# Designing a minibinder for an Acinetobacter ABM domain-containing protein

Target, an ABM domain-containing protein from Acinetobacter: MVIEQAQITVHAGQEQAFEKKFYEVSEVFRNTEGCQKFRLLRGIDHPQNYALVIQWTSKEIHEAFMQTAEFKQWFTAIKPFLAERIKMEHFERTL

Starting binder: SILQEMADRLIELFEEVKRTKSLKLASEWGKLYIKYMFHTAPPEEEDPEENELLDRQFSEMMKLMAKIKEAEKKRNGQ

Computed backbone of the complex, before any changes:
């Protein structure tokens, strides 16, 4: 089991539009075998900042998903909102 | 840096797609761009000017892919 944390920064003033678009295209995560759960968290201190937290069965399943047409469609839909590159890190539980 | 190597390859591959009009190479460009955008490199390895260039190339690639698909559709319709 691997936990992905993707830090996303959107353009100023596009926060609500980004959240709406994310909801519209997030079905891809619910439909992916090995994507156990996901959450989109909005920054309180910096509302342009989001954390997308995803739990994957394995790192290999996550990597394979990123090469699918469904993931490319999701990325193409959200790319216009991104003010910078995504800051991604992978975690495992300690307790 | 691995991030710099990805950026260099993206720039090179973008020019190759423009020259060849290959949708296969455009797909490879897109796969590498996603890897670049989600790379775990520390912030000090990022080059803001390079990030801006690649952001423009993404927009240009989407337009280029649409034009290539449209041209192939016309030829296949003949």
């Amino acid at each position: 089991m691997v936990i992905e944390q993707a830090q996303i920064t959107v353009h100023a003033g596009q926060e609500q539009a980004f959240e709406k678009k994310f909801y519209e295209v997030s079905e891809v995560f619910r439909n992916t075998e090995g994507c156990q759960k996901f959450r989109l968290l909005r920054g309180i201190d910096h509302p342009q900042n989001y954390a997308l937290v995803i739990q994957w069965t394995s790192k290999e399943i996550h990597e394979a998903f990123m090469q699918t047409a469904e993931f490319k469609q999701w990325f193409t839909a959200i790319k216009p909102f991104l003010a910078e590159r995504i800051k991604m890190e992978h975690f495992e539980r300690t307790l | 840096s691995i991030l710099q190597e990805m950026a260099d390859r993206l720039i090179e591959l973008f020019e190759e797609v423009k020259r060849t009009k290959s949708l296969k190479l455009a797909s490879e460009w897109g796969k590498l761009y996603i890897k670049y955008m989600f790379h775990t490199a520390p912030p000090e390895e990022e080059d803001p000017e390079e990030n801006e260039l690649l952001d423009r190339q993404f927009s240009e690639m989407m337009k280029l892919m649409a034009k290539i698909k449209e041209a192939e559709k016309k030829r296949n319709g003949q």

All structures and outcomes here are computed predictions, not measurements.

## The binder's loop and flanking helices

Problem 1. The starting binder is the first template, the design to beat. It has no reliable pose, so its contacts are unknown. How does T40W+F58L, in its loop and helix 3, fare?

Solution. The variant is inferior by the score. It too lacks a dependable pose, so contacts cannot say why.

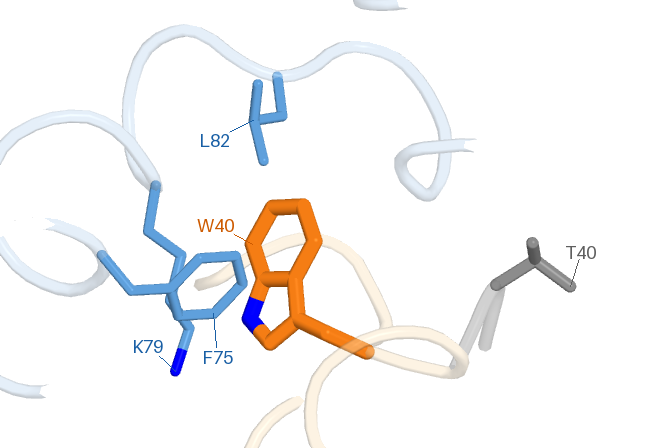
T40W near target Phe75, Lys79 and Leu82, with the old binder overlaid on the new pose (old side chain gray, new orange, target blue). These views use one predicted model apiece and draw its polar contacts as dashes; the discussion ignores those that don't recur across predictions.

Problem 2. What if E46R+D55L removes two acidic side chains from the loop and helix 3?

Solution. By the score, this step is inferior. Placement remains uncertain, and the template stands.

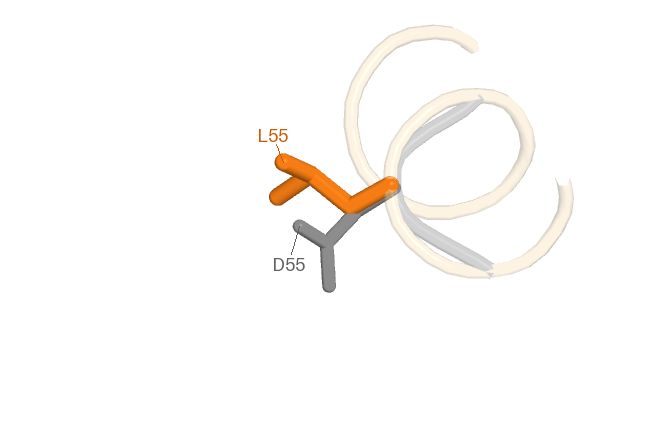
D55L, with the old binder overlaid on the new pose and no target residue near enough to draw.

Problem 3. How does K31R+F58L, in helices 2 and 3, compare?

Solution. It scores as inferior, again without a trustworthy pose to interpret.

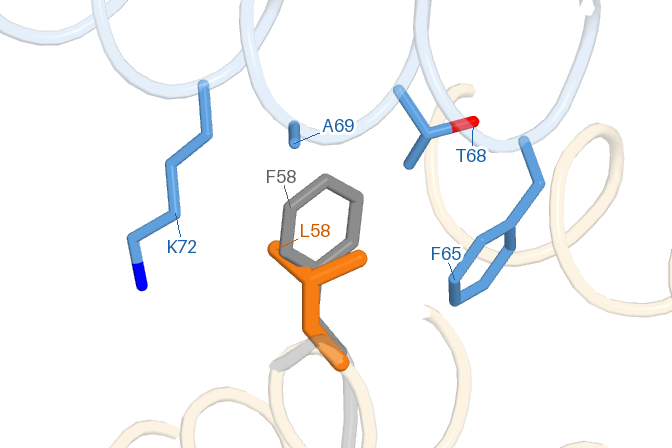
F58L near target Phe65, Thr68, Ala69 and Lys72, with the old binder overlaid on the new pose.

## Helices 2 and 3 of the binder

Problem 4. Y36F+S59D removes a hydroxyl from helix 2 and adds a charge to helix 3. What follows?

Solution. The result is far superior by the score and becomes the template. In a now credible pose, Phe36 rests against target Arg85 and hydrogen-bonds to it through the backbone, while Asp59 has no lasting partner. This hints that Phe36 matters more, though neither mutation is tested alone.

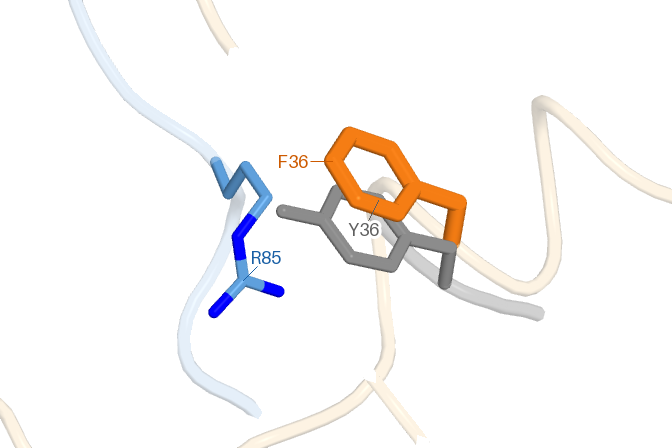
Y36F beside target Arg85.

Problem 5. Binder Gly30 makes no consistent contact, and Asp55 forms a salt bridge with target Lys79. What does G30L+D55F do?

Solution. Superior by the score, this pair is carried forward. Leu30 leans on target Lys72, and Phe55 covers target Lys79, Ala83, Glu84 and Arg85. Lysine and arginine have long hydrocarbon stems, and burying these may outweigh the lost salt bridge.

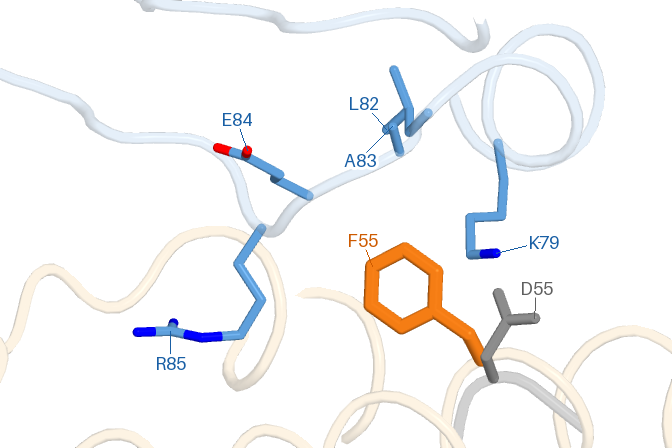
D55F among target Lys79, Leu82, Ala83, Glu84 and Arg85.

Problem 6. Binder Ser27 hydrogen-bonds to target Lys72, and binder Lys31 lies against that same lysine. How does S27D+K31T fare?

Solution. It is superior by the score and takes over as template. Asp27 makes a salt bridge with target Lys72, and Thr31 a hydrogen bond. Exchanging a nearby positive charge for a negative one probably suits the lysine.

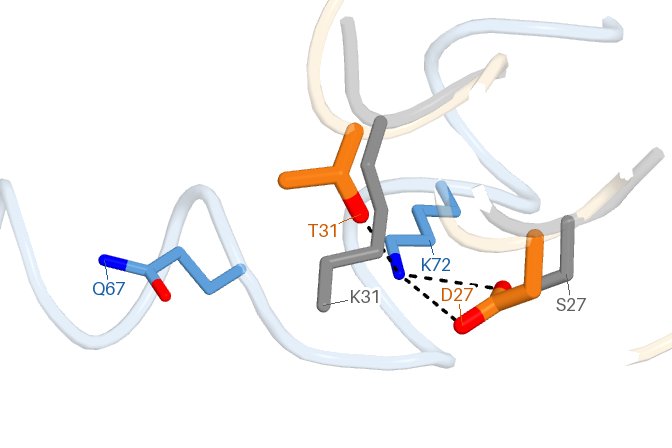
S27D+K31T near target Gln67 and Lys72.

## Around the target's lysines and Arg85

Problem 7. Binder Phe36 contacts target Arg85, and Thr40 hydrogen-bonds to the backbone of target Met88. What comes of F36W+T40E?

Solution. The score is essentially level, so the template stays. Trp36 preserves both the packing and the backbone bond, while Glu40 touches target Met88 and hydrogen-bonds to target His90. Both sites appear to accept these substitutes.

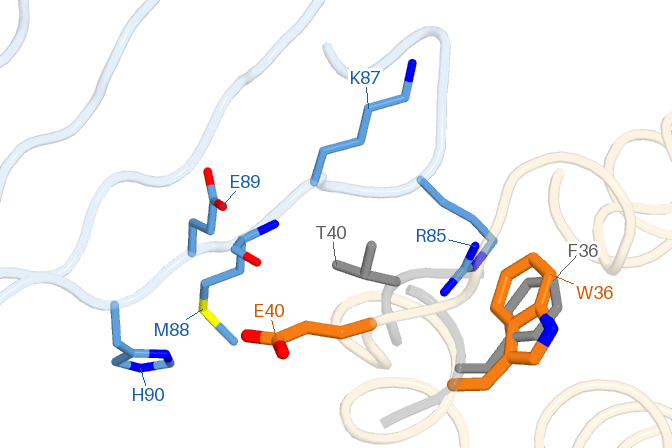
F36W+T40E with target Arg85, Lys87, Met88, Glu89 and His90.

Problem 8. Binder Asp27 pairs with target Lys72, and Phe55 lies over target Lys79 and the following loop. What about D27K+F55D?

Solution. This variant is inferior by the score. Lys27 finds no stable partner, Leu30 leaves target Lys72, and Asp55 regains its bridge to target Lys79. Charge repulsion and lost ring packing could both contribute.

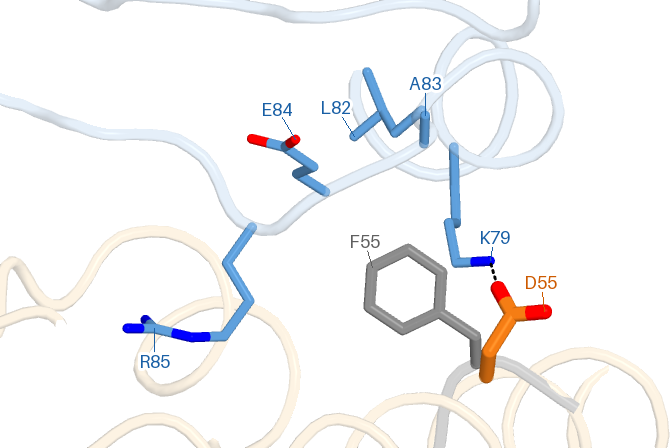
F55D facing target Lys79, Leu82, Ala83, Glu84 and Arg85.

Problem 9. Leu3, in binder helix 1, touches target Arg85, while Phe58 sits against target Phe75, Thr76 and Lys79. How does L3V+F58A compare?

Solution. By the score it is far inferior. Val3 falls out of contact and Ala58 only grazes target Lys79. Binder Tyr33 and Phe36 also lose packing, despite gains elsewhere. The smaller side chains probably leave the interface underfilled.

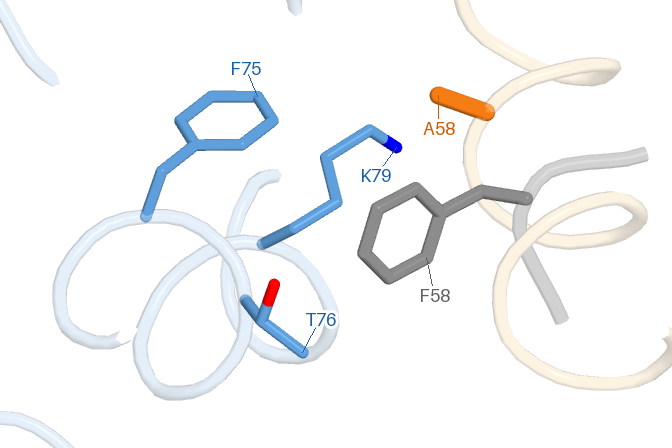
F58A opposite target Phe75, Thr76 and Lys79.

Problem 10. Target Arg85 meets both the ring of binder Phe36 and, through a salt bridge, binder Glu46. What does F36P+E46R bring?

Solution. The step proves far inferior by the score. Pro36 retains the backbone bond without the packing, and Arg46 puts a positive charge against target Arg85, which also loses binder Leu3. Repulsion is a plausible cause, as is proline straining helix 2.

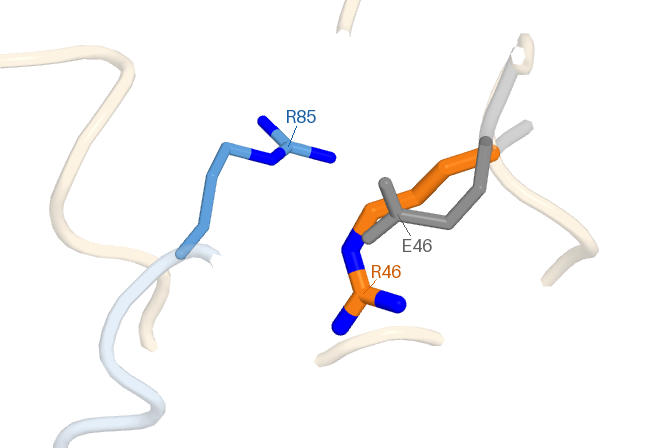
E46R next to target Arg85.

## The target's nonpolar patch

Problem 11. Binder Phe38 nestles among target Met66, Phe71, Phe75, Ile86 and Met88, and Phe58 meets target Phe75, Thr76 and Lys79. How does F38L+F58T do?

Solution. It is far inferior by the score. Leu38 reaches only the methionines, and Thr58 only target Lys79, albeit with a hydrogen bond. Both let go of target Phe75, suggesting that this patch needs large rings to cover it.

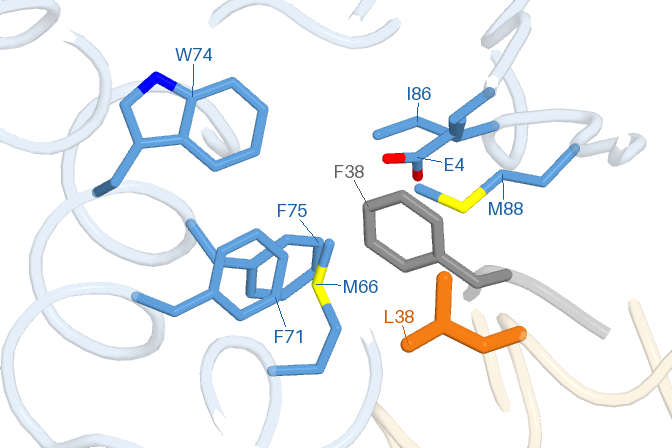
F38L amid target Met66, Phe71, Trp74, Phe75, Ile86 and Met88.

Problem 12. The same binder phenylalanines, both touching target Phe75, undergo F38V+F58N. What happens?

Solution. The score marks this pair as far inferior. Val38 holds just target Ile86 and Met88, and Asn58 just target Lys79. A new salt bridge from binder Asp59 to that lysine apparently cannot replace the aromatic packing.

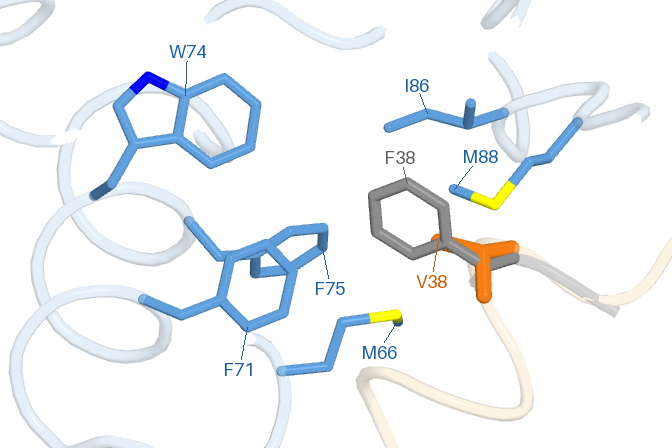
F38V amid target Met66, Phe71, Trp74, Phe75, Ile86 and Met88.

## The target's loop and adjoining strand

Problem 13. Binder Glu46 pairs with target Arg85, and Phe55 spans target Lys79 and Ala83 to Arg85. What is the effect of E46Q+F55D?

Solution. The design is inferior by the score. Gln46 offers the arginine a neutral hydrogen bond, and Asp55 trades broad packing for a bridge to the lysine. Together with steps 5 and 8, this suggests that position 55 prefers the ring, although it never changes alone.

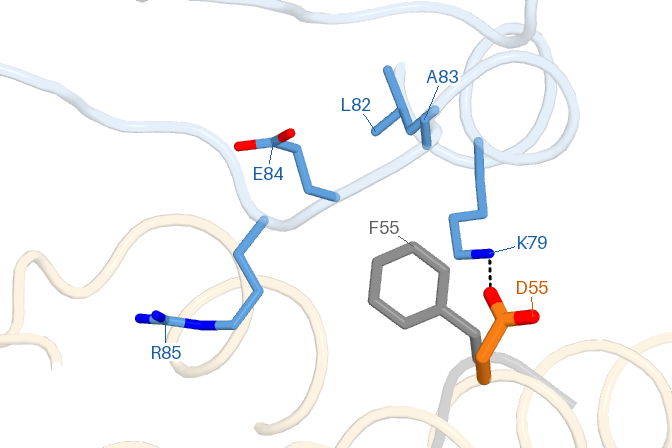
F55D beside target Lys79, Leu82, Ala83, Glu84 and Arg85.

Problem 14. In the binder's loop, His39 makes a backbone hydrogen bond to target Arg85, and Thr40 bonds to the backbone of target Met88. How does H39K+T40Y fare?

Solution. It roughly ties with the template, which is retained. Lys39 keeps the backbone bond, which presumably depends little on the side chain. Tyr40 merely brushes target Met88 and Glu89, so the threonine's bond seems dispensable.

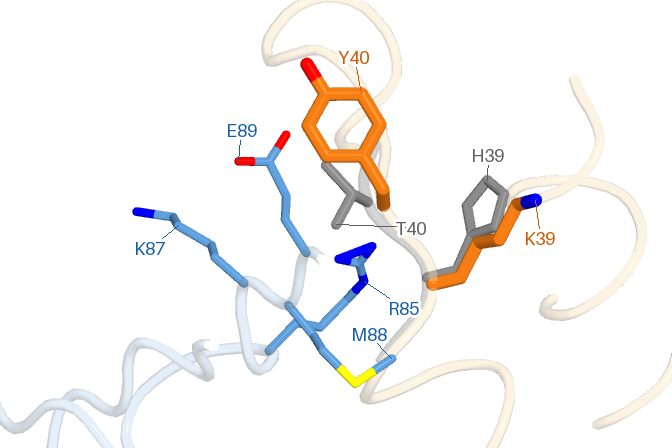
H39K+T40Y along target Arg85, Lys87, Met88 and Glu89.

Problem 15. Binder Leu3 and Phe36 both press against target Arg85. What results from L3I+F36G?

Solution. The outcome is far inferior by the score. Ile3 still touches the arginine, but Gly36 keeps only the backbone bond, and the binder's loop rearranges its hydrogen bonds. Losing the ring and loosening the helix with glycine are likely costs, though a role for Ile3 cannot be excluded.

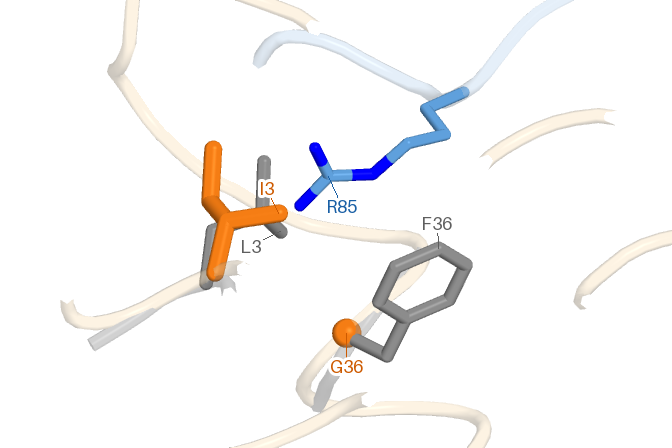
L3I+F36G around target Arg85.

## The target's helical face

Problem 16. Target Lys72 has a salt bridge with binder Asp27 and nonpolar contact with binder Leu30. What does D27Q+L30E change?

Solution. By the score, the variant is inferior. Gln27 hardly reaches the lysine, and Glu30 lies against it without forming a bridge. The acid's placement therefore seems to matter, since net charge is unchanged.

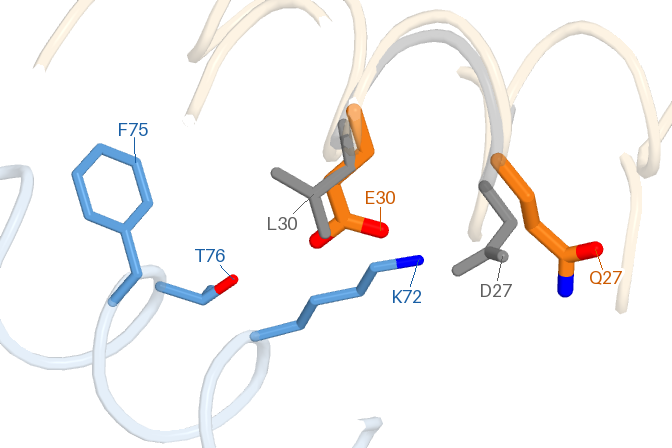
D27Q+L30E near target Lys72, Phe75 and Thr76.

Problem 17. Binder Thr40 bonds to the backbone of target Met88, and Phe58 rests on target Phe75, Thr76 and Lys79. How does T40W+F58Q compare?

Solution. It scores as far inferior. Trp40 meets target Glu89, while Gln58 retains only target Lys79, which loses binder Tyr33 and Met37. Since position 40 tolerates change in steps 7 and 14, the missing Phe58 ring is the likelier, though unproven, cause.

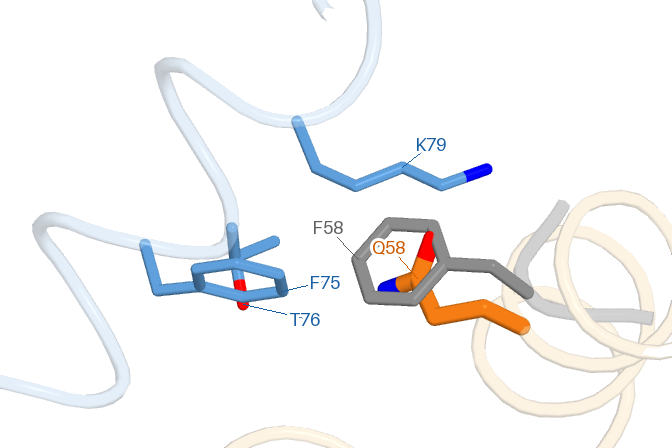
F58Q opposite target Phe75, Thr76 and Lys79.

## The whole interface

The best design is the template from step 6, which carries S27D+G30L+K31T+Y36F+D55F+S59D. It is far superior to the start by the score and has a confidently predicted interface.

Final binder: SILQEMADRLIELFEEVKRTKSLKLADEWLTLYIKFMFHTAPPEEEDPEENELLFRQFDEMMKLMAKIKEAEKKRNGQ

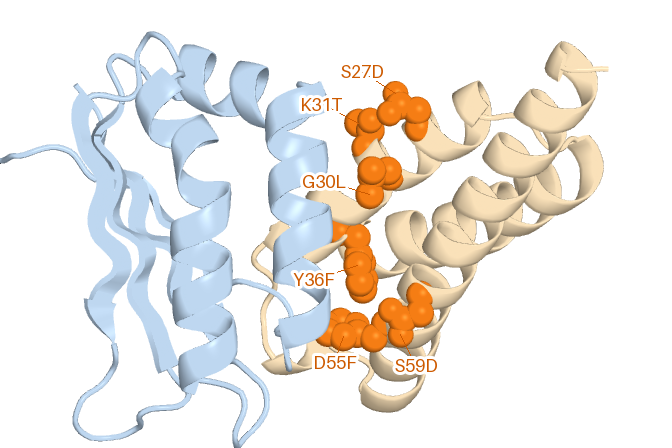
The final complex, with the target pale blue, the binder pale orange and side chains that differ from the start as orange spheres.

The predictions favor an aromatic core, with binder Phe38 and Phe58 covering the region around target Phe75. Binder Tyr33, Ile34 and Met37 also pack there, though they are never varied. At target Arg85, the favored binder residues are phenylalanine or tryptophan at 36, glutamate at 46 and phenylalanine at 55, with Leu3 alongside. At target Lys72, they are Asp27, Leu30 and Thr31, combining a salt bridge, packing and a hydrogen bond. Binder positions 39 and 40 look permissive.

Because the mutations come in pairs, each preference is an inference. The predictions argue against shrinking the binder's rings at 38 and 58, placing glycine or proline at 36, putting positive charges at 27 or 46, and giving up the packing at 55 for a salt bridge.